User: The target is a CARD domain-containing protein from Percomorphaceae: MSRLLTVRSQFIERVSEPVLNKLLDKLLQQRVINDQEMESVRSQQSRADKARDVMDTVRRKGREARLLLIAALCEEDRCLSTELNLNEDRLGKSL

The starting design is a 92-residue minibinder: SEKELKNLAESLDELLKEYMKDTEEFPLTEKQLKEILYDIGTMAKDAESRAESYGFSKNSKEWKTIRRAKKFIKKLKKLIKEAKKAEEAAAQ

Predicted starting complex, target first:
Amino acid sequence: MSRLLTVRSQFIERVSEPVLNKLLDKLLQQRVINDQEMESVRSQQSRADKARDVMDTVRRKGREARLLLIAALCEEDRCLSTELNLNEDRLGKSL
Amino acid sequence: SEKELKNLAESLDELLKEYMKDTEEFPLTEKQLKEILYDIGTMAKDAESRAESYGFSKNSKEWKTIRRAKKFIKKLKKLIKEAKKAEEAAAQ
């Protein structure tokens, strides 16, 4: 099974709402997402739907954006990023 | 911008290659197939809208990727119906 499918599924299932809020703040500060994209995520009814929206939005923006999300996750949730083996992904291929 | 469309189409091409392998090599569940459809579907819709808006040639690699995505979406919908039937049968 591909790494892309596995990492997406695990991120959606496991990222906590507090970590997700911190990721969103970083992505907005770094201009990876804009205000409209932030509001779209916040309008989602569930944690899982918010996580899906974040992941899918970042994937659409290219590898630099994916690398910034990886770095943010490594900083905000070391356990999850380590379990997903994201610390060495310099090409953004995991996301 | 046109650069954003090129990045989006590149991401779509990468997902297509990996997800097509997944559907060929593994008996994926209905849930897994629906997540793939959602991922590919939303990305392909965004790419098509931008390609139309920017007037990209129908012969561009971006349009070729979009057409490949649409073909895969049709296959995914068929696979989802098959997986649903199999899982319903197993639940009895």

Where do they meet?

Reply: Two binder helices lie across a mostly helical target surface. It combines a nonpolar patch (Met1, Leu4, Leu5) with many arginines (Arg8, Arg52, Arg59, Arg60, Arg63, Arg66) and the acidic Asp56. All structures and outcomes here are computed, not measured. Each variant is compared with the parent sequence, the best design so far.

User: Binder Glu18 touches target Leu4, Tyr19 touches target Leu5 and hydrogen-bonds to target Arg59, and Phe26 rests on target Met1. Weaker or stronger with E18V+Y19G+F26L?

Reply: Weaker, in the prediction, with no reliable bound arrangement. Glycine removes a side chain and may loosen the helix, but the three effects cannot be separated.

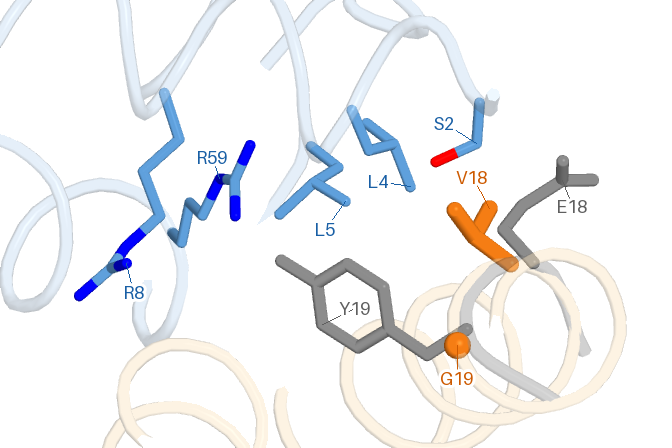
Y19G and E18V overlaid on the parent's pose near target Leu4, Leu5 and Arg59, with old side chains gray, new ones orange and target residues blue. These views use one predicted model apiece and draw its polar contacts as dashes; the text counts only contacts that most of the models share.

User: Binder Ser11 hydrogen-bonds to the target's Arg66 and Arg59 backbone. Is S11N favourable?

Reply: No, it is predicted to be unfavourable. Asparagine keeps both bonds, but binder Tyr19 loses its bond to target Arg59 and binder Met43 leaves target Arg60. The larger side chain may shift the fit.

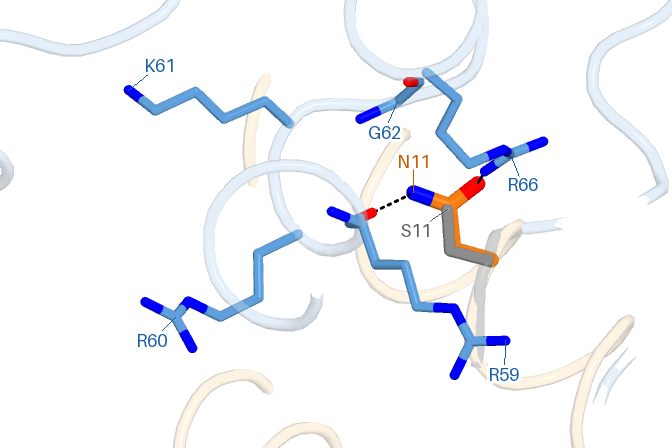
S11N beside target Arg59 and Arg66.

User: Binder Tyr38, in the second helix, lies against target Arg52. Does Y38R enhance affinity?

Reply: No, predicted affinity is comparable. Arginine keeps that contact while bringing positive charge near target Arg8 and Arg52. The parent sequence stays.

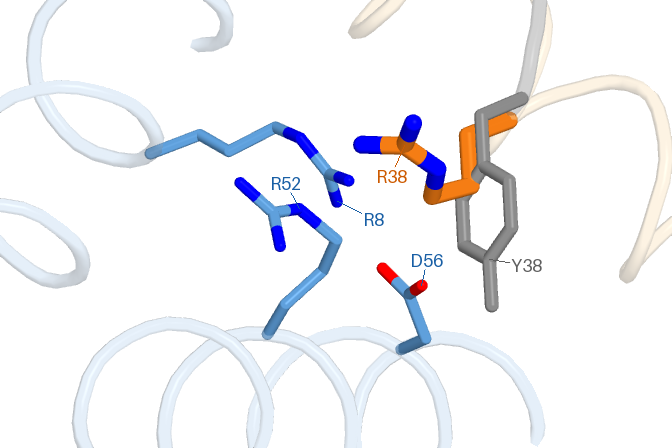
Y38R with target Arg8, Arg52 and Asp56.

User: Binder Leu15 grazes target Leu4 and Arg59, and Thr42 grazes target Arg60. With Tyr38 also replaced, is L15D+Y38R+T42S weaker or stronger?

Reply: Much stronger, as modelled, and this becomes the parent sequence. Asp15 touches target Leu4 and forms salt bridges with target Arg59 and Arg66. Arg38 pairs with target Asp56, and Ser42 hydrogen-bonds to target Arg60. Binder Ser11 loses its hydrogen bonds, and Glu14 its bridge to target Arg66. Better charge matching probably outweighs those losses, though no single substitution can be credited.

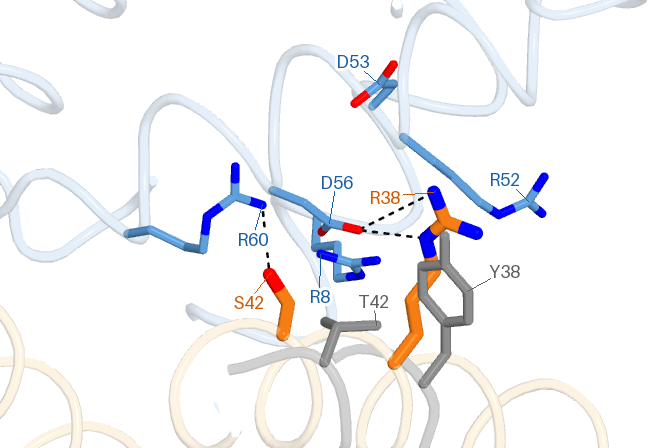
Y38R and T42S near target Arg52, Asp56 and Arg60.

User: Binder Asp46 forms a salt bridge with target Arg60. Is D46A a favourable change?

Reply: Yes, the prediction is favourable, and D46A joins the parent sequence. Alanine still touches target Arg60, and binder Met43 gains contact with target Arg59. An exposed salt bridge can be worth little, and a small, helix-friendly residue may fit better.

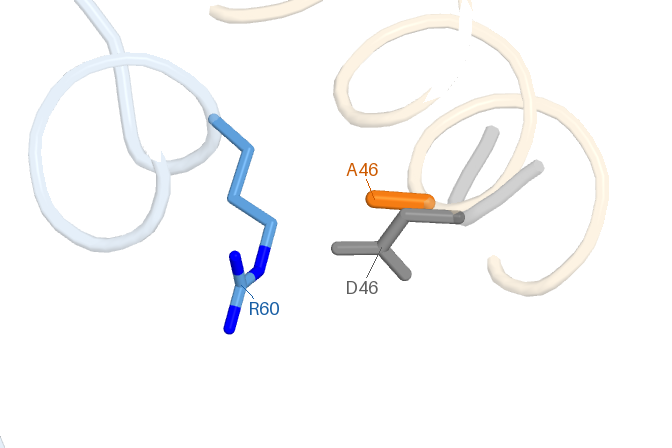
D46A beside target Arg60.

User: Binder Arg38 rests on target Arg52 and pairs with target Asp56. Does R38K enhance affinity?

Reply: No, predicted affinity is diminished. Lysine loses the packing and the bridge yet stays near the positive target Arg52. Arginine's reach and flat, branched tip seem to matter beyond its charge.

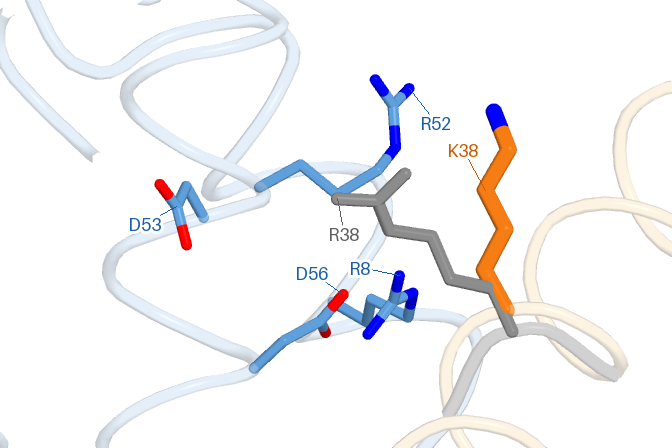
R38K near target Arg52 and Asp56.

User: Binder Ser11 now only skims target Gly62, Arg63 and Arg66. Weaker or stronger with S11N on this parent sequence?

Reply: Neither, by prediction. Asparagine hydrogen-bonds to target Arg63 and touches target Arg66, while other contacts come and go. Its earlier cost may vanish because position 11 no longer bonds to the target backbone.

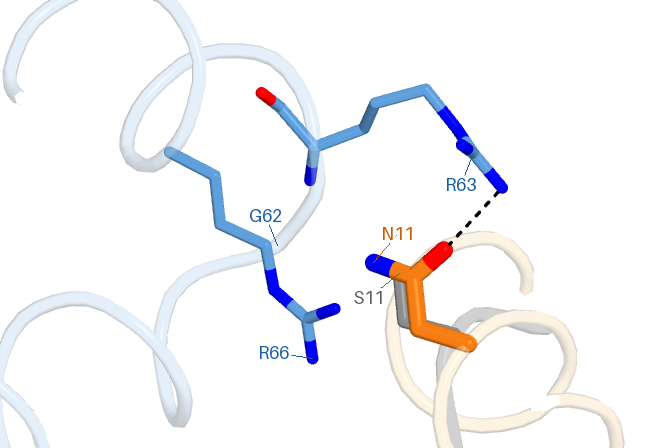
S11N with target Gly62, Arg63 and Arg66.

User: Binder Arg50 hardly reaches target Arg60. Is R50K favourable?

Reply: It is computed to be neutral. Lysine makes no lasting target contact, suggesting that this position is peripheral.

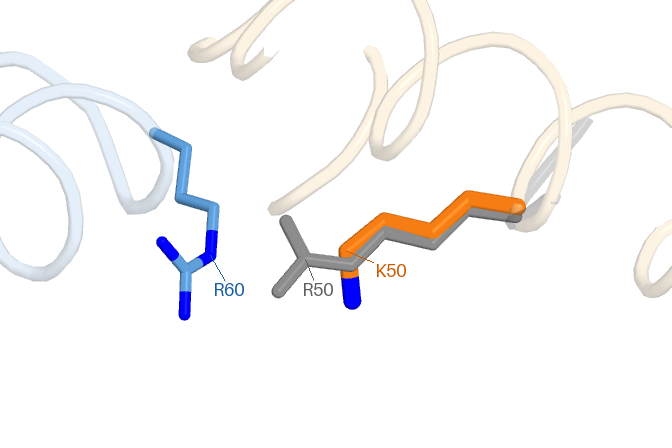
R50K near target Arg60.

User: Binder Glu14 pairs with target Arg63, Glu18 now grazes target Ser2 and Leu4, and Phe26 covers target Met1. Does E14N+E18W+F26M enhance affinity?

Reply: No, modelled affinity is greatly diminished. Trp18 reaches target Lys93, but the salt bridge to target Arg63 and the packing on target Met1 disappear, as does binder Asp22's bond to the target Ser2 backbone. Removing two acids opposite a positive surface may contribute.

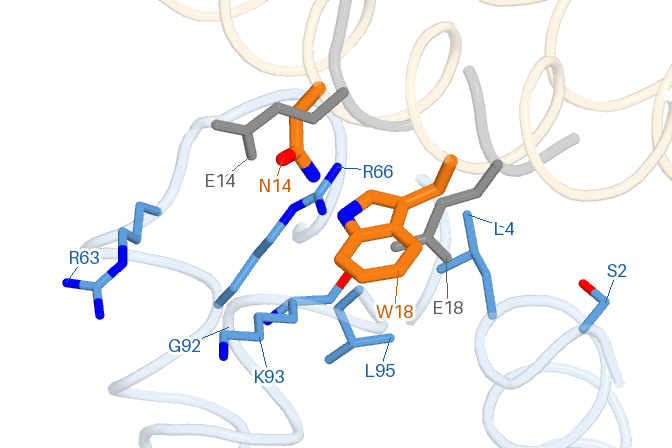
E18W and E14N near target Leu4, Arg63 and Lys93.

User: Given binder Ser11's light contact around target Arg63, is S11A weaker or stronger?

Reply: Neither, as predicted. Alanine rests on target Arg63, while a little packing is lost elsewhere. The serine hydroxyl appears dispensable here.

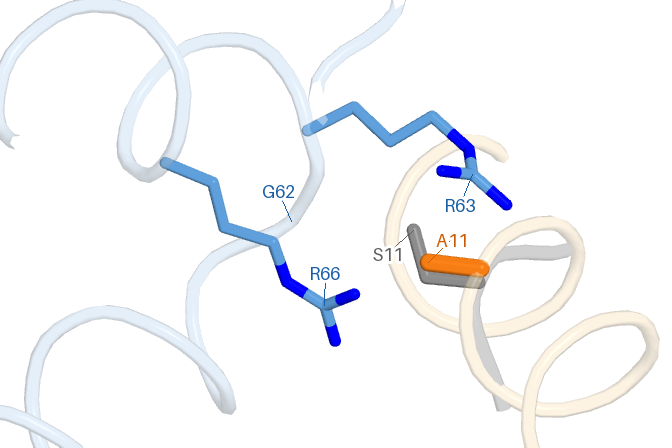
S11A beside target Arg63 and Arg66.

User: Binder Leu28, in the loop between the contacting helices, brushes target Met1 and Leu5. Is L28I favourable?

Reply: It is predicted neither to help nor to harm. Isoleucine has no stable target contact, and leucine probably offers little to lose.

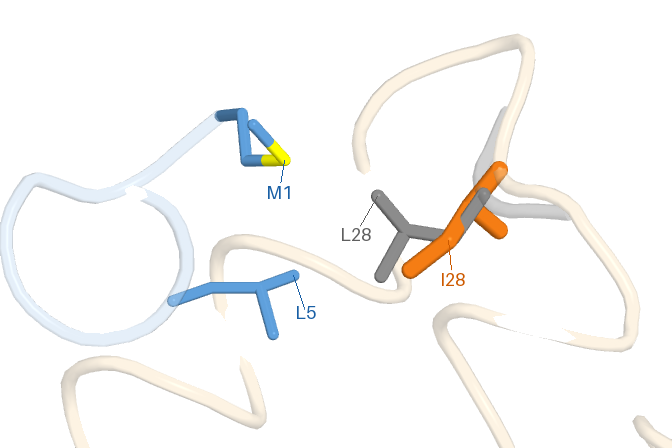
L28I near target Met1 and Leu5.

User: Binder Asp15 bridges target Arg59 and Arg66, Tyr19 covers target Leu4 and Leu5, and Gln32 touches target Leu5. Does D15S+Y19F+Q32M enhance affinity?

Reply: No, predicted affinity falls sharply, and no dependable complex emerges. Losing the aspartate's salt bridges is a plausible cause, but this variant does not isolate it.

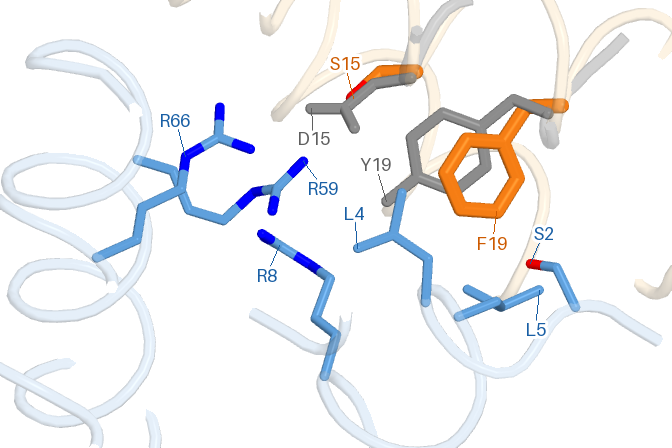
Y19F and D15S overlaid on the parent's pose near target Leu4, Arg59 and Arg66.

User: Weaker or stronger with Y19M alone, replacing the ring on target Leu4 and Leu5?

Reply: Weaker, as modelled. Methionine holds only target Leu4. A broad ring probably spans both leucines better than a thin, flexible chain.

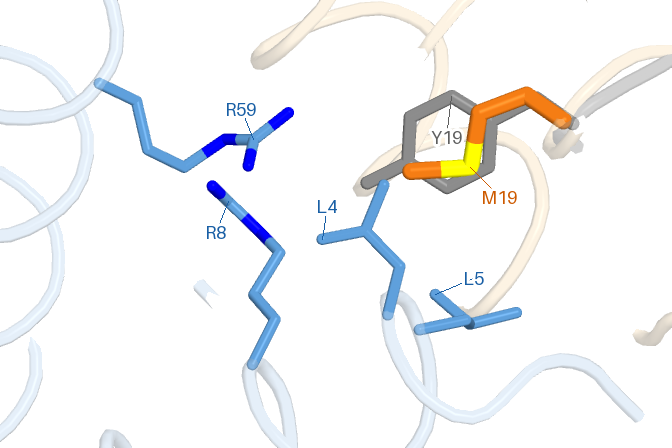
Y19M against target Leu4 and Leu5.

User: Binder Glu18 makes only glancing contact with target Ser2 and Leu4. Is E18K favourable?

Reply: No, it is predicted to be strongly unfavourable, leaving the binder's placement uncertain. Direct contacts do not explain this. Reversing a charge may weaken longer-range attraction to the arginine-rich site.

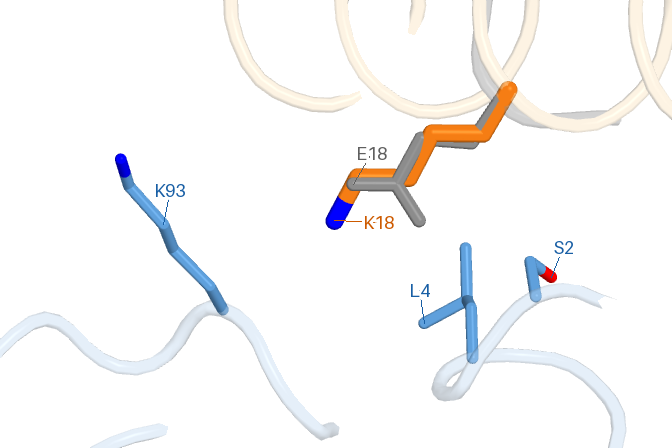
E18K overlaid on the parent's pose near target Ser2, Leu4 and Lys93.

User: Binder Ser11 skims target Arg63, Lys17 has no regular partner, and Phe26 sits on target Met1. Does S11N+K17D+F26N enhance affinity?

Reply: No, expected affinity is comparable. Asn11 hydrogen-bonds to target Arg63, Asp17 stays unengaged, and Asn26 only brushes target Met1. Either each effect is small, or added negative charge offsets lost packing.

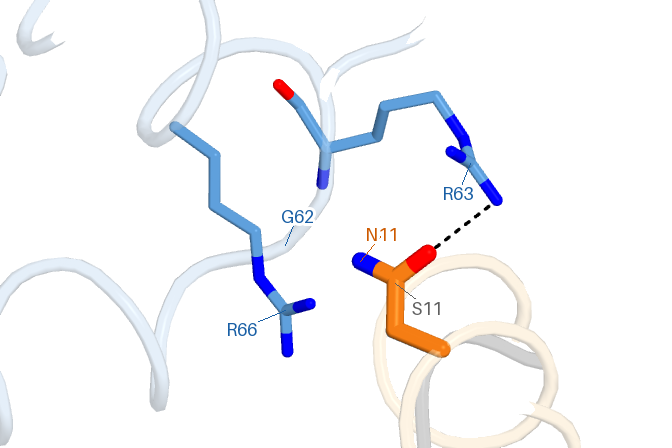
S11N near target Gly62, Arg63 and Arg66.

User: Binder Glu35 bridges target Arg8 and Arg52. Weaker or stronger with E35Q?

Reply: Weaker, by prediction. Glutamine loses both salt bridges and touches target Leu5 instead. Since the two side chains are similar in size, charge is the likely difference.

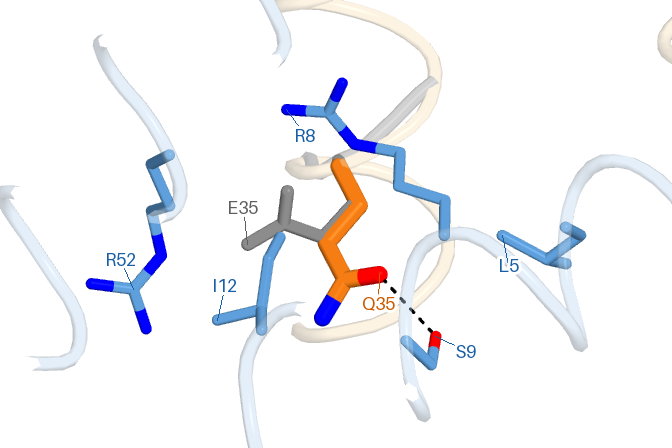
E35Q among target Leu5, Arg8 and Arg52.

User: Binder Ser11 lies at the edge of target Arg63 and Arg66. Is S11R favourable?

Reply: No, the computed effect is very unfavourable, with no convincing docking. A bulky positive residue probably crowds and repels those arginines.

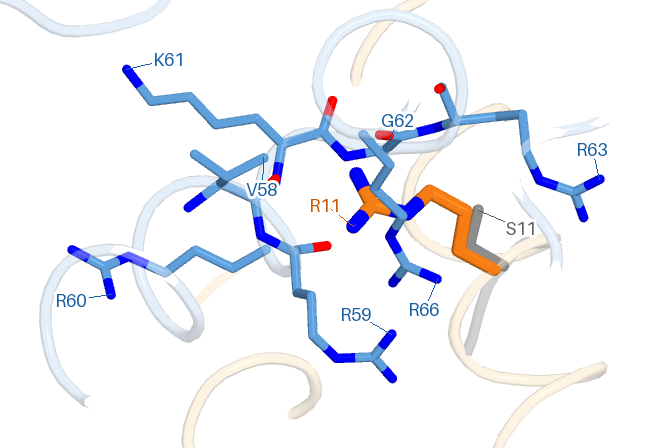
S11R overlaid on the parent's pose near target Arg59, Arg63 and Arg66.

User: Binder Tyr19 covers target Leu4 and Leu5, Asp22 touches target Met1 and hydrogen-bonds to target Ser2, and Glu35 pairs with target Arg8 and Arg52. Does Y19V+D22Q+E35W enhance affinity?

Reply: No, predicted affinity is much diminished, and the binder finds no clear position. Losing the tyrosine and two acids probably removes several anchors at once, consistent with Y19M and E35Q.

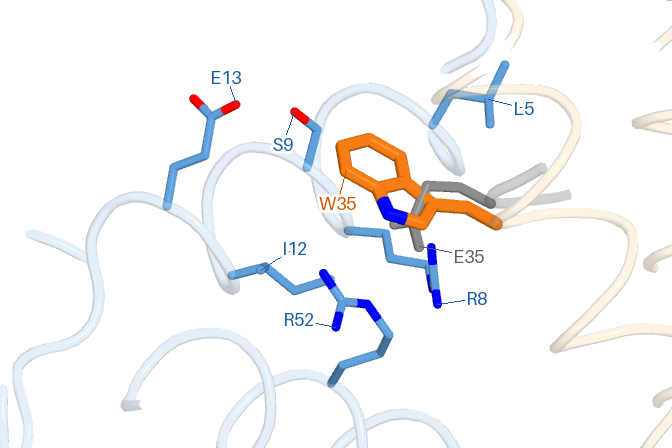
E35W near target Leu5, Arg8 and Arg52.

User: Which design is best overall?

Reply: The one carrying L15D+Y38R+T42S+D46A, predicted to bind far better than the start, with a confidently modelled interface: SEKELKNLAESLDEDLKEYMKDTEEFPLTEKQLKEILRDIGSMAKAAESRAESYGFSKNSKEWKTIRRAKKFIKKLKKLIKEAKKAEEAAAQ

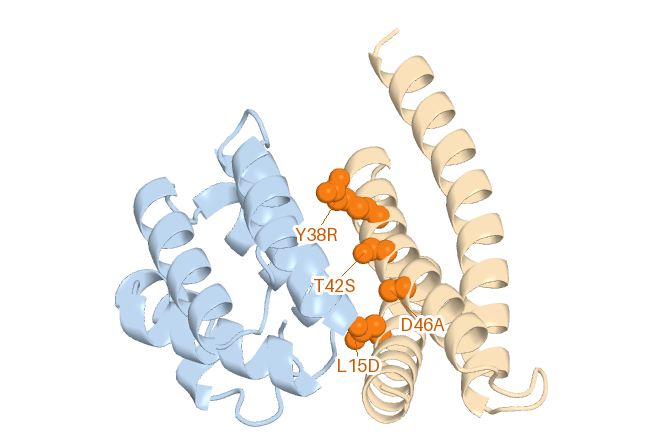
The final complex, target pale blue and binder pale orange, with side chains that differ from the start as orange spheres.

User: What does this target want from a binder?

Reply: The predictions favour acids facing its arginines: binder Asp15 at target Arg59 and Arg66, Glu35 at target Arg8 and Arg52, Glu14 at target Arg63, and Asp39 at target Arg8 and Arg59. Of these, only Glu35 is tested alone. At the nonpolar patch, they favour binder Tyr19's ring across target Leu4 and Leu5, with binder Asp22 bonding to target Ser2 nearby.

They also prefer arginine to lysine at binder position 38, opposite target Asp56, and small residues facing target Arg60: binder Ala46 and, less certainly, Ser42. They disfavour positive charge at binder positions 11 and 18, neutralising Glu35, and giving up the ring at position 19.